User: The target is an archaeal PIN domain-containing protein: MIKIVADTNALLMPFQTNLNIDAELDRLVGNHELIIPEPIIGELERLAGSLREAKAALKLARSRQIIPTKSSGDDAVLELAQKEKAHIITNDKDIIKKAQEAGLAVIRLKEGSRLAMENEWVD
My starting design is a 65-residue minibinder: NLLLRLILAARSQDEFEYYYHVLVEMFQAARARGGSRREFREIRRLMRALWRIFRRYRERVRRAQ

Here is the predicted structure of the unmutated complex.
């Protein structure tokens, strides 16, 4: 089963757009497991104090497998994805670069509330 | 290239996942030992082949549903 890690912004996207994240991931990769670095839960909790979408994203994240990491923030996403050989959902250019430097596949949010595999790999 | 032939013969989601993990391990090992640009290009070529075959597999599964 392919494991997938989303950054914080990607977890917010289903509640800021018409994105059906589960349907799009099933379309792209079939059976999958969305896994959550534990520090992302804390980040969403802090955002939920001022951002309604973060409350919903927190509920989504808590419904998934939460895994402890040594790092926080973007580094926690990369740490977990490297450990699990996961795909990463992100539009953040720095995370994309680091994922590709680690040989990991990236899933991008595209127009029309769709997900797409990043087909180009950087040397 | 034997690995390319094996990838092109993959027909199940478990096989695609297995080869993805193999290629990620090869990439990370090459990076750790300071591998050449030619090595990384070859691993990327294999990864593209894997994703091309997997995309066709996903399309077939969707049409059968």
How does it sit?

Reply: Its second helix runs from the target's Met1 and Ile2, past Lys85 and His87, to the stretch from Glu101 to Ala105. Its third helix reaches target Trp121 at one end and Asp26 and Val29 at the other. However plausible, all structures and outcomes here are computed, not measured.

User: Is Arg44Tyr in the binder harmful or helpful?

Reply: Very harmful, the prediction suggests. Arg44 rests against target Trp121, and with tyrosine the binder cannot be placed reliably, so there are no new contacts to interpret.

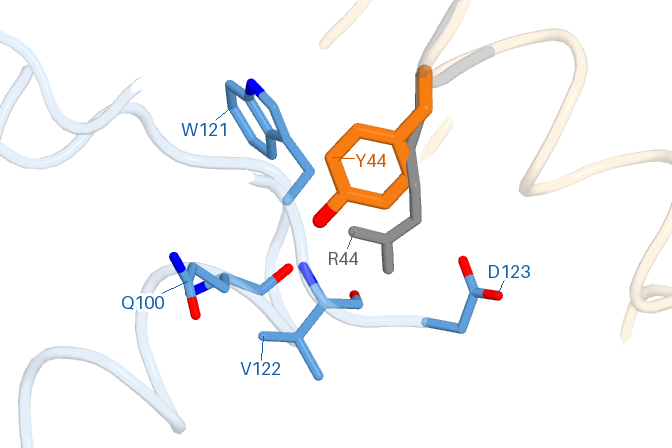
Arg44Tyr overlaid on the earlier pose near target Trp121 and Asp123, with the old side chain gray, the new orange and target residues blue. Dashes in these pictures mark polar contacts in a single prediction; the text counts only contacts that most of the models share.

User: Verdict on Phe16Leu/His21Gln/Met47Lys/Ile53Ala?

Reply: Detrimental, as modelled. Positions 21 and 47 still meet target Lys85 and Trp121, respectively, while 16 and 53 have no stable contact either way. Binder Phe54 and Arg58 lose their packing against target Val29, but no single mutation can be blamed.

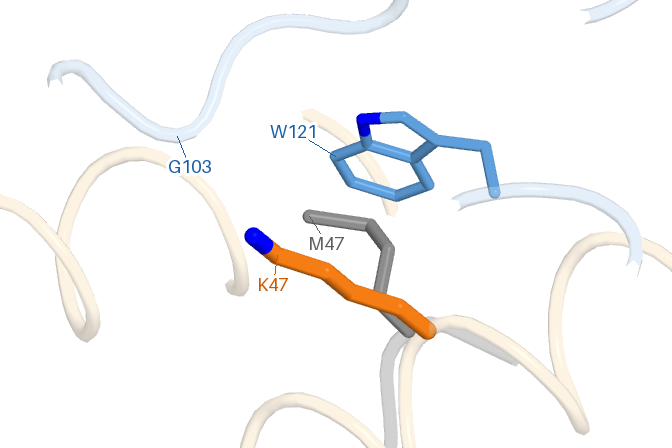
Met47Lys beside target Gly103 and Trp121.

User: Could Glu17Val cost the binder some of its grip?

Reply: No, the predicted grip tightens. Valine gives up glutamate's contacts with target Met1, including a backbone hydrogen bond, but stays against Ile2, which binder Gln13 and Phe54 now also reach. A nonpolar neighbour probably suits that isoleucine better than a charge. This becomes the best design so far.

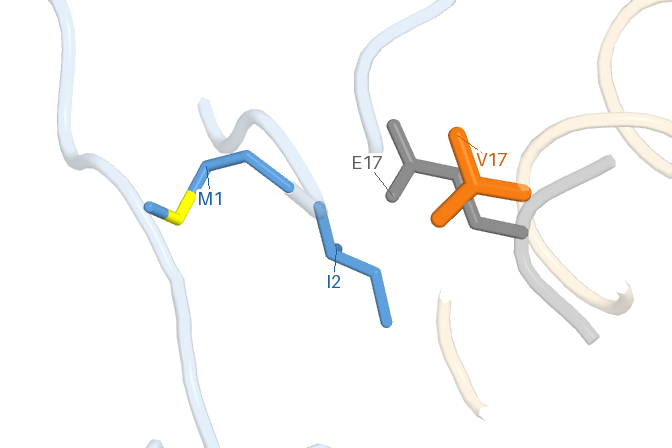
Glu17Val beside target Met1 and Ile2.

User: Does adding Arg55Asp make this binder stickier?

Reply: No, it is predicted to be about equally sticky. Arg55 only grazes target Asp123, and aspartate finds no lasting partner, which may explain why reversing the charge matters little. Arg55 stays.

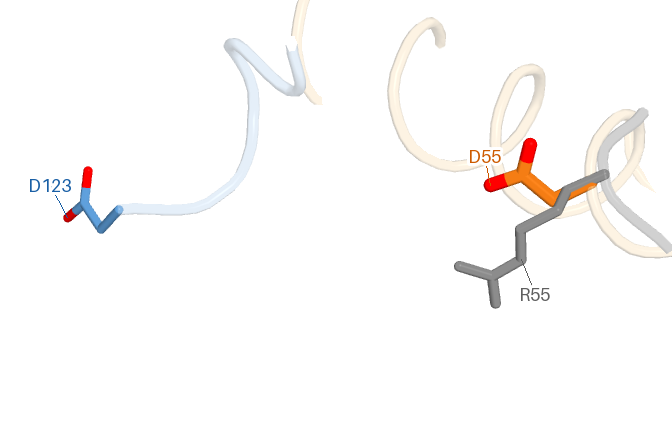
Arg55Asp near target Asp123.

User: Should I prioritize Asp14Arg/Arg44Met/Arg52Ala/Arg55Gly when choosing binders to make?

Reply: No, predicted binding falls sharply, and no dependable pose emerges. Of the four, only Arg44 has substantial contacts beforehand, forming a salt bridge with target Glu120 and leaning on Trp121. Methionine cannot form that bridge, though glycine might also weaken the helix.

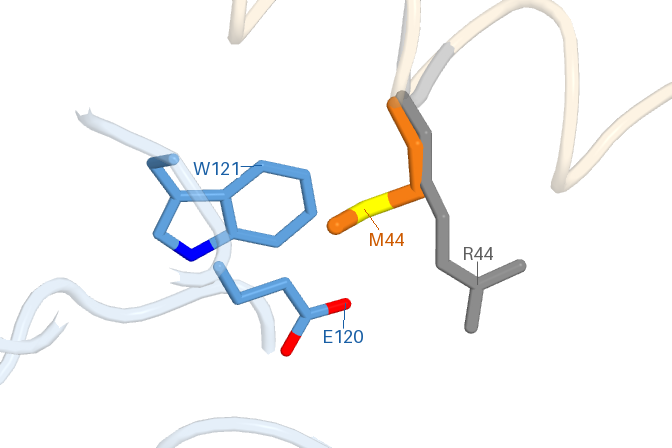
Arg44Met overlaid on the earlier pose near target Glu120 and Trp121.

User: Is Arg58Lys harmful or helpful?

Reply: Severely harmful in the prediction, which leaves the binder's placement uncertain. Arg58 hydrogen-bonds to the backbone of target Asp26 and lies against Val29. Lysine keeps the charge, so arginine's reach and flat, hydrogen-bonding tip are probably what count.

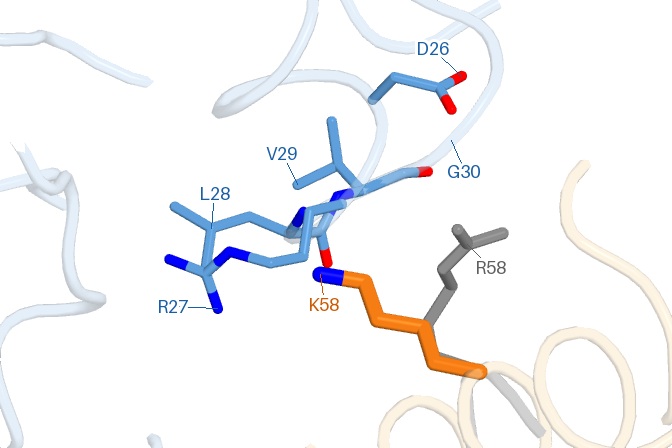
Arg58Lys overlaid on the earlier pose near target Asp26 and Val29.

User: Verdict on Met47Leu/Arg48Asp/Arg52Ile/Arg62His?

Reply: Predicted to be detrimental. Leu47 loses methionine's contact with target Trp121, and binder Arg44 loses its bridge to target Glu120. Asp48 brings negative charge near that acidic tail, which may contribute. Position 52 stays off the interface, and His62 preserves the hydrogen bond to target Arg27's backbone.

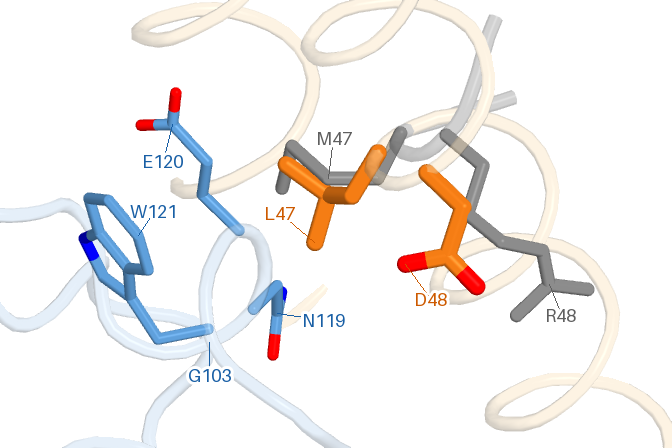
Met47Leu and Arg48Asp near target Gly103, Asn119, Glu120 and Trp121.

User: Could Asp14Glu/Tyr20Phe/Arg44Met/Arg62Phe cost some grip?

Reply: Yes, the modelled grip loosens greatly, leaving no trustworthy pose. Tyr20 hydrogen-bonds to target His87 and Ala105's backbone, and phenylalanine lacks the hydroxyl for that. The arginines that bond to target Glu120 and Arg27 go too, while Asp14 only brushes target Met1 to begin with. The trial cannot separate these losses.

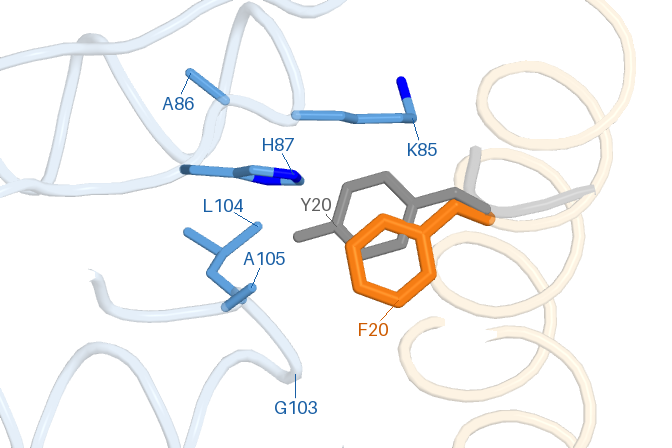
Tyr20Phe overlaid on the earlier pose near target His87 and Ala105.

User: Does His21Ala/Met47Gln make the binder stickier?

Reply: Yes, stickier by prediction. Ala21 still touches target Lys85, while Gln47 stays against target Trp121 and adds a hydrogen bond to Gly103's backbone. Glutamine offers similar length to methionine with a polar tip, and alanine may make room for binder Tyr20, which now meets Lys85 too. Either could be responsible, and both join Val17 in the best design so far.

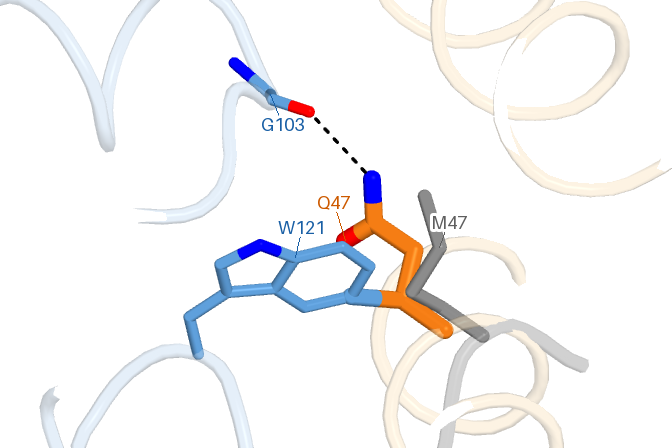
Met47Gln beside target Gly103 and Trp121.

User: Should I prioritize Leu50Asn?

Reply: Yes, predicted binding rises. Neither leucine nor asparagine holds a lasting contact with the target, so the contacts do not explain the gain. Asn50 is carried forward.

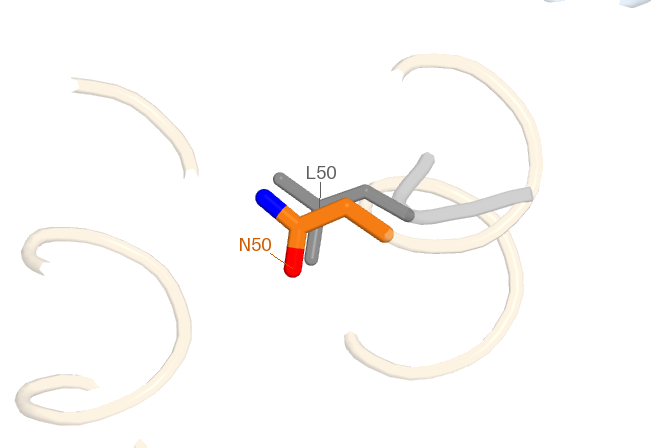
Leu50Asn, with no target residue close enough to draw.

User: Is Trp51Gln harmful or helpful?

Reply: Neither, going by the prediction. Tryptophan lies against target Leu28, Val29 and Met117, whereas glutamine meets Trp121 instead. The exchange seems roughly even, suggesting that the large ring is dispensable. The mutation is not adopted.

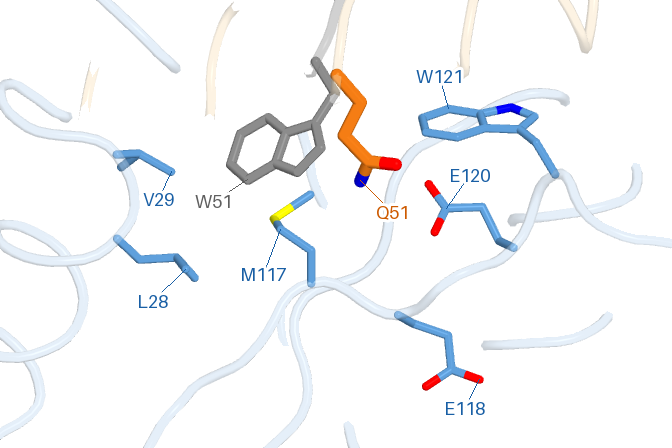
Trp51Gln near target Leu28, Val29, Met117 and Trp121.

User: Verdict on Arg44Asp/Gln47Arg/Phe54Met/Arg58Tyr?

Reply: Strongly detrimental, as computed. Arg47 loses glutamine's hold on target Gly103 and Trp121, and Met54 leaves target Ile2 and Val29. Tyr58 trades the backbone hydrogen bond with target Asp26 for one with Val29. Position 44, only skimming target Gln100 beforehand, has no stable partner as aspartate. Several losses may add up.

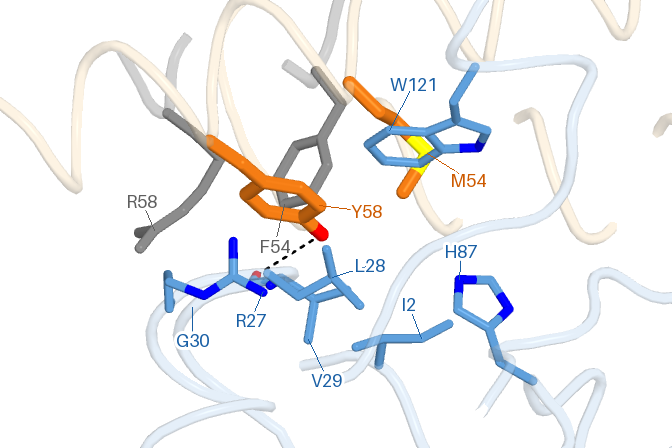
Arg58Tyr and Phe54Met near target Ile2, Leu28, Val29 and His87.

User: Could Phe54Ile alone cost some grip?

Reply: Yes, the predicted grip loosens drastically. Phenylalanine spans target Ile2 and Val29, while isoleucine holds neither, and binder Arg62 loses its hydrogen bond to target Arg27. Being nonpolar is apparently not enough, and the ring's reach and shape probably matter.

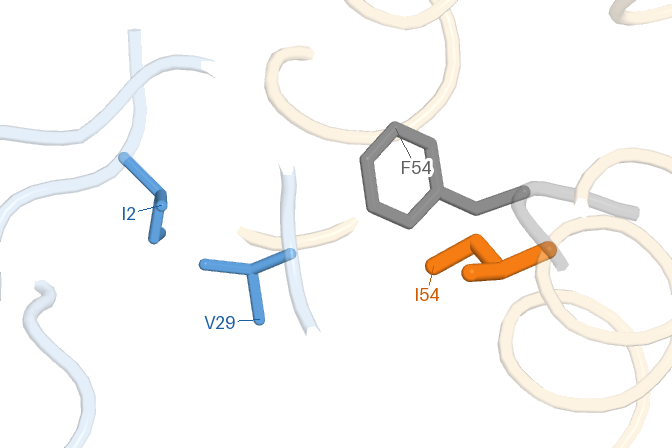
Phe54Ile near target Ile2 and Val29.

User: Does Phe27Val/Ala30Thr/Arg31Lys/Trp51Ala make the binder stickier?

Reply: Yes, it is modelled as stickier. Val27 keeps target Ala102 and Gly103 but loses Glu101, Lys31 gives up a hydrogen bond to that glutamate's backbone, and position 30 stays off the interface. Ala51 swaps tryptophan's contacts for target Trp121, which binder Arg44 also regains. Binder Gln13 and Tyr20 gain hydrogen bonds to target Met1 and His87, respectively. Smaller side chains may let the helices settle better, though no mutation is isolated. All four are kept.

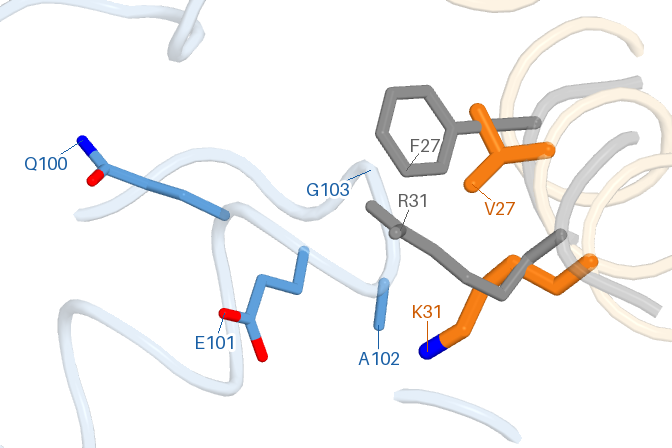
Phe27Val and Arg31Lys near target Glu101, Ala102 and Gly103.

User: Should I prioritize Ala21Ile?

Reply: No, expected binding falls. Isoleucine still touches target Lys85, but binder Gln13 and Phe16 come away from target Ile2, and Gln13 loses its bond to Met1. The branched side chain may nudge the helix out of place.

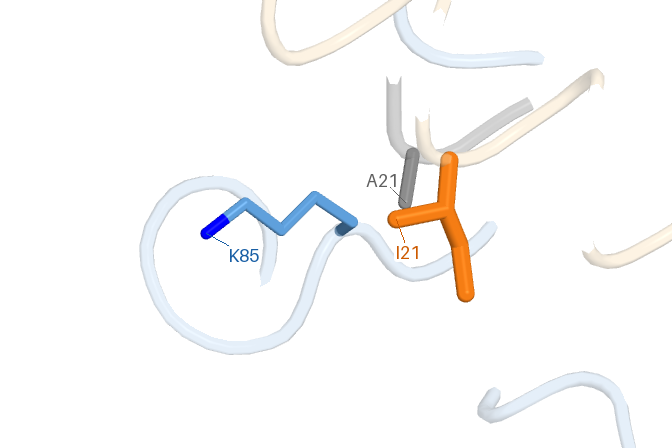
Ala21Ile beside target Lys85.

User: Is Arg44Tyr harmful or helpful on the best design so far?

Reply: Again very harmful in the prediction, with no reliable placement. Here Arg44 leans on target Trp121, hydrogen-bonds to Val122's backbone and forms a salt bridge with Asp123. Tyrosine lacks the positive charge that seems to suit this acidic tail.

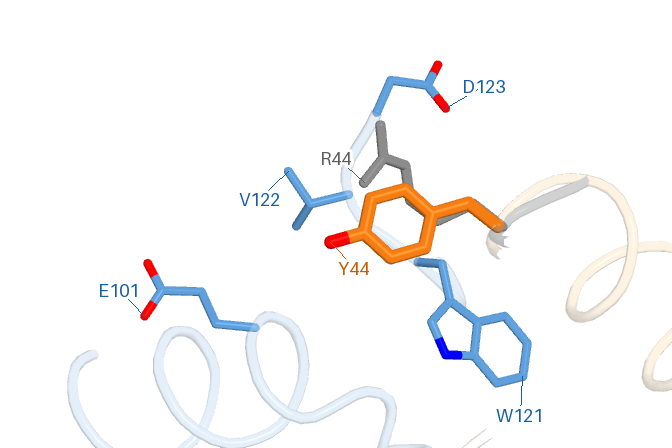
Arg44Tyr overlaid on the earlier pose near target Trp121, Val122 and Asp123.

User: Which design is best overall?

Reply: The one carrying Glu17Val/His21Ala/Phe27Val/Ala30Thr/Arg31Lys/Met47Gln/Leu50Asn/Trp51Ala. It is predicted to bind far better than the start, with a confidently modelled interface. Its sequence is: NLLLRLILAARSQDEFVYYYAVLVEMVQATKARGGSRREFREIRRLQRANARIFRRYRERVRRAQ

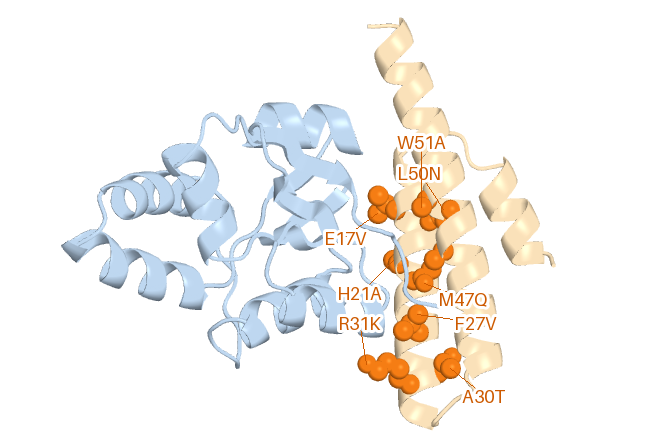
The final complex, with the target pale blue, the binder pale orange and side chains that differ from the start as orange spheres.

User: What does this target want from a binder?

Reply: Most clearly, the predictions favor three residues on the binder's third helix: Arg44 by the target's Trp121 and acidic tail, Phe54 across target Ile2 and Val29, and Arg58 reaching target Asp26's backbone. On the second helix, they favor nonpolar Val17 against target Ile2 and alanine over isoleucine at 21.

Binder Gln13, Tyr20 and Gln47 supply hydrogen bonds, largely to the target's backbone, though no trial tests them singly. Position 51 tolerates smaller side chains, and Asn50 is favored for reasons the contacts leave open.

The predictions argue against replacing Arg44 and, less certainly, against removing Tyr20's hydroxyl or putting an acid at 48. They also disfavor swaps that preserve only charge or greasiness where shape seems to matter, such as lysine at 58 or isoleucine at 54.